# Reshaping a minibinder against a Penicillium carboxylic ester hydrolase

The target was a carboxylic ester hydrolase from Penicillium, or possibly one domain of it: MLFGWLVLTLAQFVWANHDERCVTAVFSAYNYISFAGFPTKGMWDTRCRNPLEVTSIYAATEIYCDEIERATGLALLAVECQEFGHQDLLPRDTVAENLTDDAIRNMRKVDYQELSRAQPMDVPVVISQSYFDLMFNTIVRQTLQYLAL

The starting design was a 93-residue minibinder: SRYERLILRYLIDGAAILREQIKEAEEKGEDIVEYLMENVDWKKLYTLDDAKENIEILKEAIKKVKNPKIRELGEVMIEMLEEVVEEYEEEEQ

Predicted structure:
């Protein structure tokens, strides 16, 4: 029970940030997708400043995250862009002005079985439902498994 | 802390993408790190610049982490990424 309580405390800390999980799953999935344009190097530089990647993140959060999750998670991403990337997250209005529901529905989709950072995307892309679910469900379960080791 | 969550997220990201290869290593009773280094096409997952950047981020995050298990996880990830860098540099020779 004492060790189980410690694990539950750590899991509760991770799960207590549940409103952040959705956007976190989204931008973590884009770790494994390269985008053309500028910047092209650096995980935080591209995550925060590459217009194609940022547009893709905004689009995916509109598909997979509710309004509260989206607001909370994007606020966290903006903070982390400043802390780890030393730059501001590009605002939605700058990169996704014409990102309508219909435009999002017609965006190219990428699944985790198709990943290659060696071949940059030249358009914004949306991660598939199965890719989002893989990242979202792994955020909690795998942390507990690896911490126990 | 935010640095502990950063390390755990890097681990989770890798575990999610490599889930099938991790299962294969466990079923075969092989060392997971060694199995992944031998059986994963790392160039699909990391450019040379990405690997170098992640190493620097992880090294800084580890300095700010008090939990020794999370620090050890970060160190293992750094070792794997350093081997990826070596693979890239060997091919350039």
């Amino acid at each position: 029970m004492l060790f189980g309580w410690l694990v539950l405390t750590l899991a509760q800390f991770v799960w207590a940030n549940h409103d952040e999980r959705c956007v976190t799953a989204v931008f973590s999935a884009y770790n494994y997708i390269s985008f053309a344009g500028f910047p092209t190097k650096g995980m935080w530089d591209t995550r925060c400043r590459n217009p194609l990647e940022v547009t893709s993140i905004y689009a995916a959060t509109e598909i997979y995250c509710d309004e509260i999750e989206r607001a909370t998670g994007l606020a966290l991403l903006a903070v982390e862009c400043q802390e780890f990337g030393h730059q501001d997250l590009l605002p939605r209005d700058t990169v996704a002005e014409n990102l309508t529901d219909d435009a999002i529905r017609n965006m190219r989709k990428v699944d985790y079985q198709e990943l290659s950072r060696a071949q940059p995307m030249d358009v914004p892309v949306v991660i598939s439902q199965s890719y989002f679910d893989l990242m979202f469900n792994t955020i909690v379960r795998q942390t507990l498994q690896y911490l126990a080791l | 802390s935010r640095y502990e969550r950063l390390i755990l997220r890097y681990l989770i990201d890798g575990a999610a993408i490599l889930r099938e290869q991790i299962k294969e290593a466990e079923e075969k009773g092989e060392d997971i790190v060694e199995y992944l280094m031998e059986n994963v096409d790392w160039k699909k997952l990391y450019t040379l610049d990405d690997a170098k950047e992640n190493i620097e981020i992880l090294k800084e995050a580890i300095k700010k982490v008090k939990n020794p298990k999370i620090r050890e996880l970060g160190e293992v990830m750094i070792e794997m990424l350093e081997e990826v860098v070596e693979e890239y540099e060997e091919e350039e020779q």

The binder laid its first helix across a largely helical surface. At one end, its Tyr3 and Leu6 rested on target Phe84, while its Arg2 and Arg9 formed salt bridges with target Glu83 and Glu80. Farther along, binder Asp13, Gly14 and Ile17 gathered around target Tyr32. A binder loop and the third helix reached target Arg117 and Lys41 to Met43.

Every structure and every effect of a swap described here was computed, not measured.

## Round 1: I12F and E26G

The I12F and E26G variant was expected to bind about as well as the starting design. In the first helix, binder Ile12 had packed against target Thr138. The larger phenylalanine also reached target Gln142 and Gln145, and the pose shifted, but the broader contact brought no evident benefit. Binder position 26 made no lasting contact, and neither swap was kept.

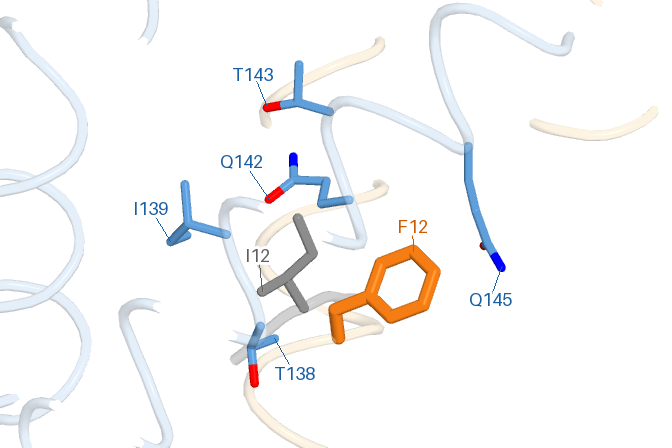
Binder I12F beside target Thr138, Gln142 and Gln145, with the old side chain gray, the new one orange and target residues blue. Only one of the repeated predictions is pictured each time, with dashes for its possible hydrogen bonds; a bond that most other predictions lack is treated as absent in the text.

## Round 2: Y3F and L73V

After Y3F and L73V, the modelled interface was plausibly as stable as before. Without its hydroxyl, binder residue 3 lost a hydrogen bond to target Glu83 but still lay on Phe84, suggesting that the bond was dispensable. Val73, in the binder's fourth helix, picked up a contact with the target's Leu6. The starting design remained the best design so far.

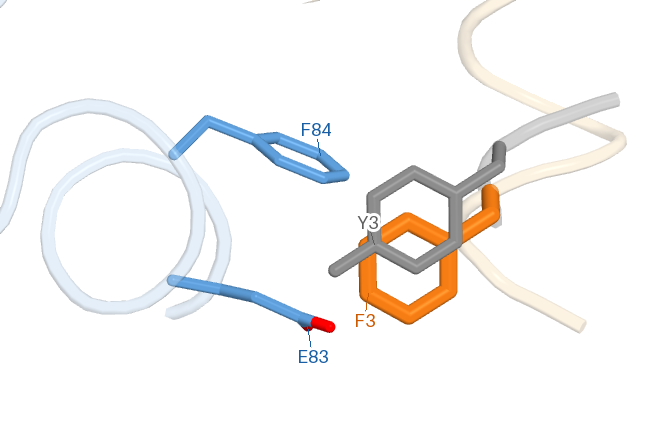
Binder Y3F beside target Glu83 and Phe84.

## Round 3: S1D and I17Y

The binder was altered by S1D and I17Y, and its predicted grip loosened. Binder Ile17 had nestled against target Tyr32 and Tyr131, whereas the terminal Ser1 had no regular partner. A bulky tyrosine may have crowded those rings, but the variant could not be placed reliably, leaving the cause uncertain. Both swaps were dropped.

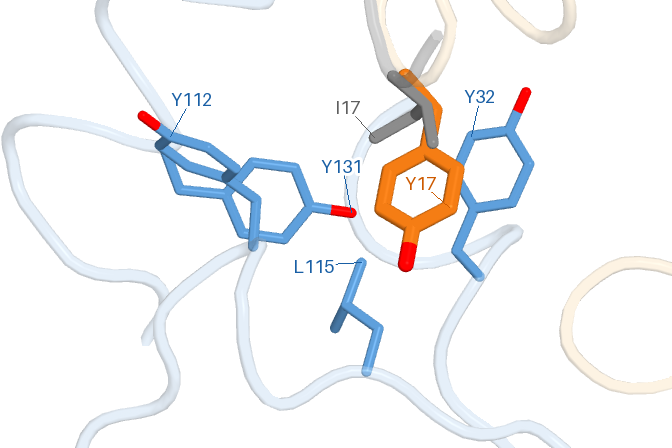
Binder I17Y with target Tyr32, Tyr112, Leu115 and Tyr131.

## Round 4: L11I and L45M

For the L11I and L45M variant, predicted affinity held steady. Methionine at binder loop position 45 leaned on target Tyr32 as leucine had, one hydrophobic chain standing in for another. Binder position 11 stayed out of the interface, and neither swap was retained.

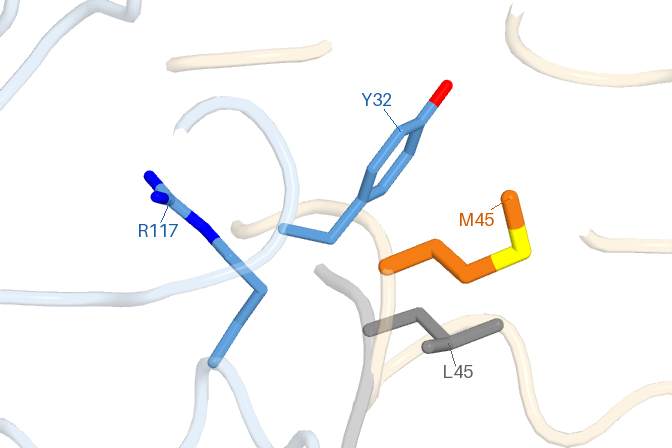
Binder L45M near target Tyr32 and Arg117.

## Round 5: I12A and G14D

The I12A and G14D variant was expected to bind far more tightly than the best design so far. Binder Gly14 had offered target Tyr32 only a backbone hydrogen bond. Aspartate kept this and added one from its side chain, and the backbone of binder Asp13 also bonded to that tyrosine. The pose shifted, with binder Ala12 meeting target Gln142 instead of Thr138.

A smaller residue may have let the helix settle while aspartate secured the tyrosine, though their shares could not be separated. Both swaps were carried forward.

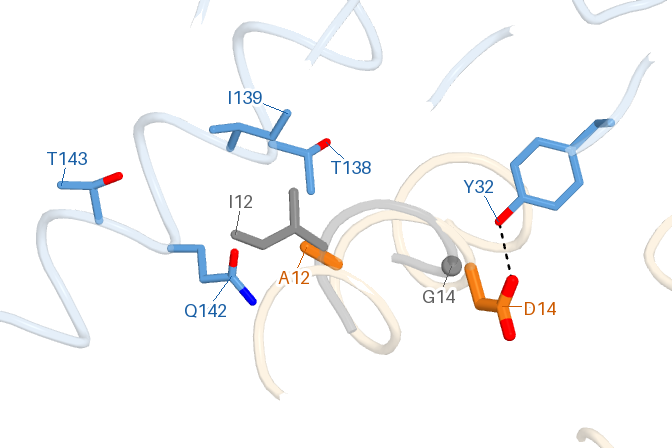
Binder I12A and G14D with target Tyr32, Thr138 and Gln142.

## Round 6: N67V and I70V

With N67V and I70V, the computed interface seemed about as stable as before. In the binder's fourth helix, the shorter Val70 preserved isoleucine's contact with target Tyr146. Binder loop residue 67 merely went from grazing target Leu149 to grazing Tyr146. The pair was set aside.

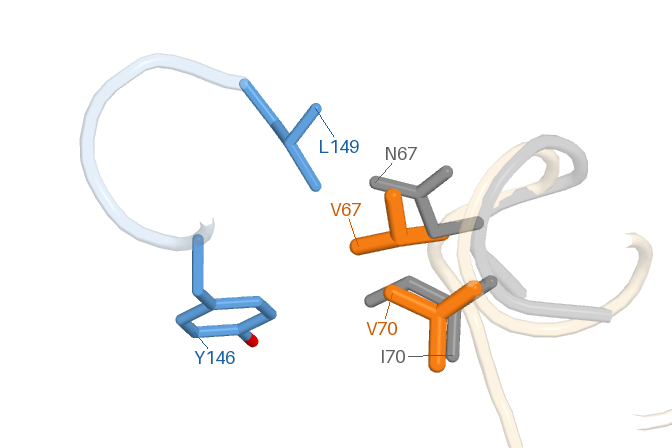
Binder I70V and N67V near target Tyr146 and Leu149.

## Round 7: R9H and L45K

The binder received R9H and L45K, and its modelled grip loosened sharply. Binder Arg9 had stretched across target Thr24 and Phe27 and paired with Glu80. The shorter histidine kept target Thr24 and met Ile139, but lost the other two partners. Binder Lys45 still touched target Tyr32, without the backbone bond that leucine had made to Arg117.

Lost packing against target Phe27, or a new charge where leucine had been, could explain the decline. Neither swap survived.

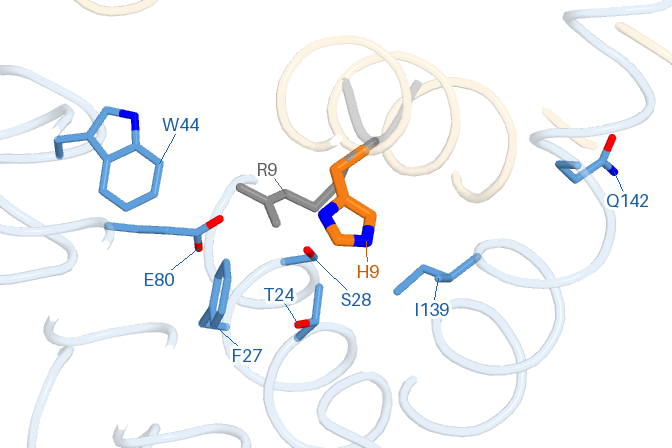
Binder R9H among target Thr24, Phe27, Glu80 and Ile139.

## Round 8: L6M and E53A

For the L6M and E53A variant, predicted affinity declined. Glu53, in the binder's third helix, had packed along target Gly42 to Trp44 and hydrogen-bonded to the backbone there, whereas alanine only brushed Gly42. Binder Met6 added target Trp44 to its Phe84 contact, but binder Arg9 came away from target Phe27. Either removing the acidic group or disturbing the first helix's fit might have been responsible, and both swaps were discarded.

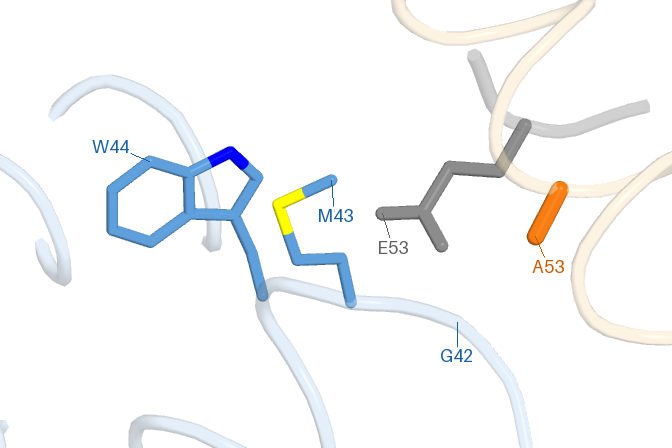
Binder E53A beside target Gly42, Met43 and Trp44.

## Round 9: R9M and D13A

The R9M and D13A variant was predicted to bind more tightly than the best design so far. Binder Met9 kept arginine's contacts with target Thr24 and Phe27 and added Trp44. It gave up the salt bridge to target Glu80, but also removed a positive charge near target Arg47. Binder Ala13 lost aspartate's hydrogen bonds to target Ser28 and Asn31 while staying against Tyr32 and Met135.

This aromatic-rich patch apparently suited nonpolar side chains, which avoid the cost of stripping water from a charge. The two swaps were adopted together.

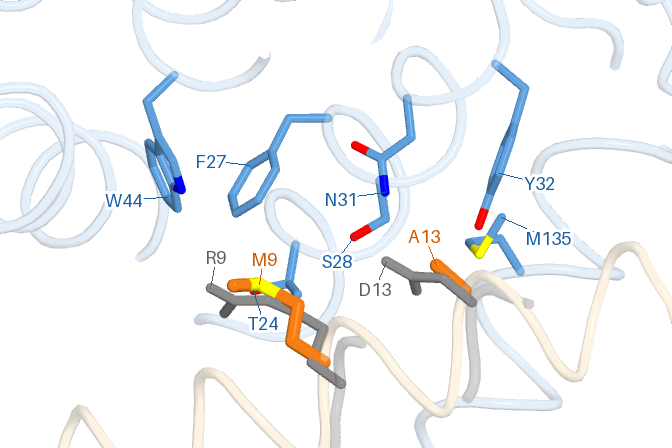
Binder R9M and D13A with target Thr24, Phe27, Tyr32, Trp44 and Met135.

## Round 10: A16P and N54S

After A16P and N54S, the modelled interface was plausibly much less stable. Binder Pro16 touched target Leu134, Met135 and Thr138 as alanine had, but neighboring Ala13 and Ile17 lost their respective contacts with target Met135 and Tyr131. Proline lacks the backbone hydrogen that a helix relies on, so it may have distorted this stretch. Binder residue 54 also lost a faint contact with target Met43. The pair was rejected.

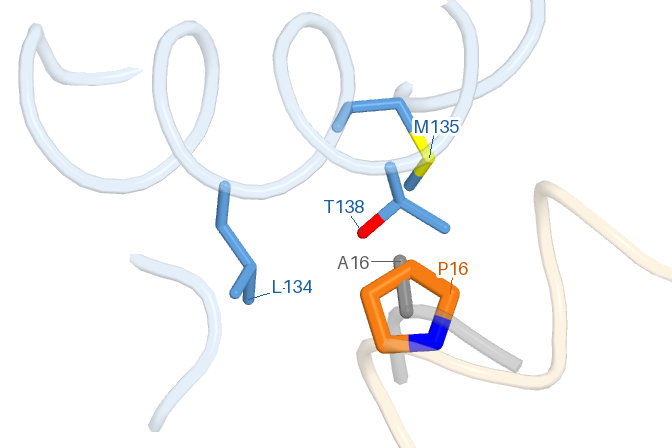
Binder A16P against target Leu134, Met135 and Thr138.

## Round 11: R2P and Y3H

The binder was altered by R2P and Y3H, leaving its predicted grip much as it was. Both the salt bridge and the hydrogen bond to target Glu83 disappeared, although binder His3 kept a ring against target Phe84. Those polar links probably contributed little, and proline is generally easier to accommodate at the start of a helix. Neither swap was kept.

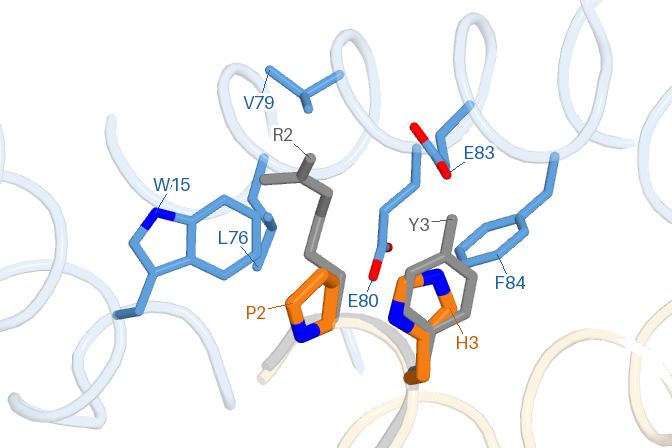
Binder R2P and Y3H near target Val79, Glu83 and Phe84.

## Round 12: E53D and I70G

For the E53D and I70G variant, computed affinity held steady. Binder Asp53 lost glutamate's bonds to the backbone of target Met43 and Trp44, and binder Gly70 scarcely reached target Tyr146. New links from binder Asp49 to target Lys41 and from binder Asp50 to target Gly42 may have compensated. The lost bonds thus appeared nonessential, and the best design so far stood.

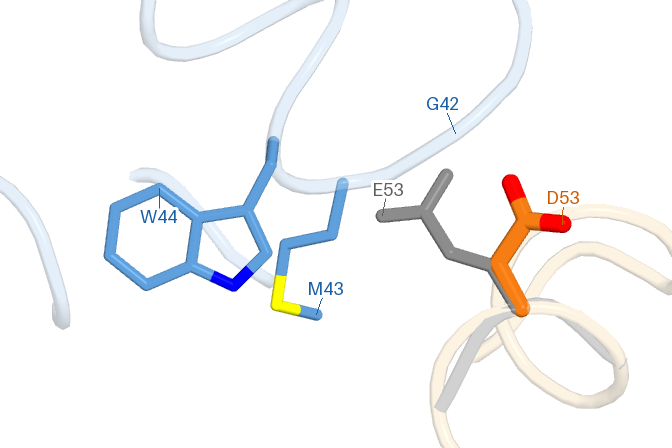
Binder E53D beside target Gly42, Met43 and Trp44.

## Round 13: E4Q and A16L

The E4Q and A16L variant was expected to bind far less tightly than the best design so far. Binder Leu16 kept alanine's partners, but binder Ile17 again parted from target Tyr131, suggesting that the extra bulk propped the helix away. Binder Gln4 also lost glutamate's hydrogen bond to target Tyr146, so leucine could not take sole blame. Both swaps were dropped.

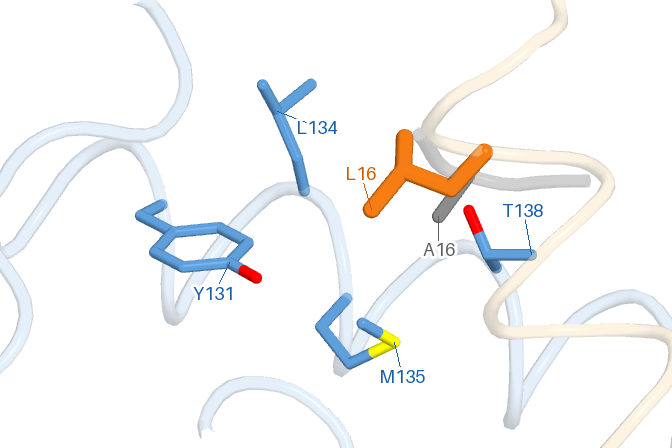
Binder A16L with target Tyr131, Leu134, Met135 and Thr138.

## Round 14: A12Q and K69I

Following A12Q and K69I, the predicted interface was plausibly as stable as before. Binder Gln12 rested on target Ile139, as alanine by then did, so there seemed to be room for a longer chain. Ile69, in the binder's fourth helix, only skimmed the target's Leu6. Neither swap was carried forward.

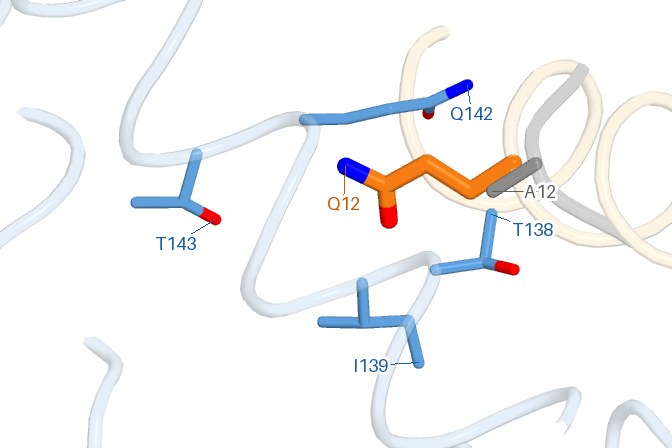
Binder A12Q near target Thr138, Ile139 and Gln142.

## Round 15: L8N and K44Q

The binder took on L8N and K44Q, and its predicted grip tightened. In the first helix, binder Leu8 had touched target Gln142 and Tyr146, with a backbone bond to the former, while asparagine kept only the tyrosine contact. Binder loop residue 44 lost its backbone bond to target Arg117 and just grazed Leu115 to Arg117. These thinner contacts did not explain the gain. Both swaps were kept.

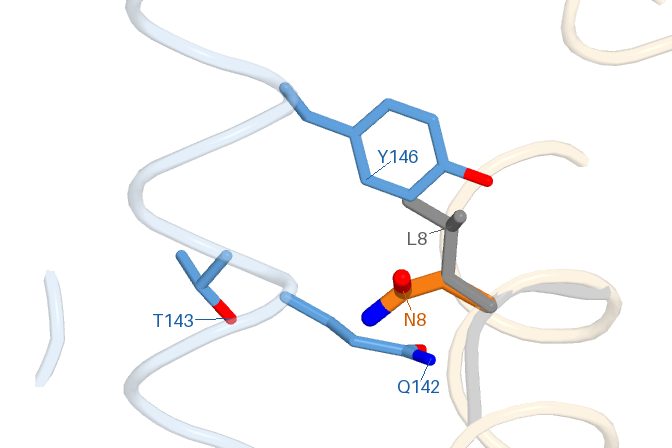
Binder L8N beside target Gln142, Thr143 and Tyr146.

## What this target wants from a binder

The best design overall combined L8N, R9M, I12A, D13A, G14D and K44Q. It had a confidently modelled interface and was predicted to bind far better than the start.

Its sequence was: SRYERLINMYLAADAAILREQIKEAEEKGEDIVEYLMENVDWKQLYTLDDAKENIEILKEAIKKVKNPKIRELGEVMIEMLEEVVEEYEEEEQ

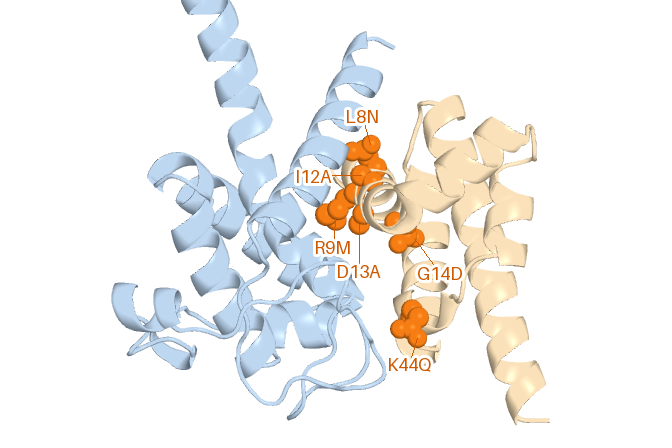
The whole final complex, with the target pale blue, the binder pale orange and side chains that differ from the start as orange spheres.

The predictions favored an interface carried by the binder's first helix. That meant a ring at position 3 and leucine at 6 against target Phe84, and a flexible, nonpolar methionine at 9 against target Phe27 and Trp44. Around target Tyr32 and Met135, they favored alanine at binder positions 13 and 16, a hydrogen-bonding aspartate at 14 and isoleucine at 17. Binder Leu45 and an acidic third helix supplied support, and neutral amides at 8 and 44 helped as a pair. Binder positions 2, 12 and 70 were more forgiving.

The predictions argued against proline or extra bulk at binder position 16, tyrosine at 17, histidine at 9 with lysine at 45, and methionine at 6 with alanine at 53. Because swaps always came in pairs, each preference for a single residue remained an inference.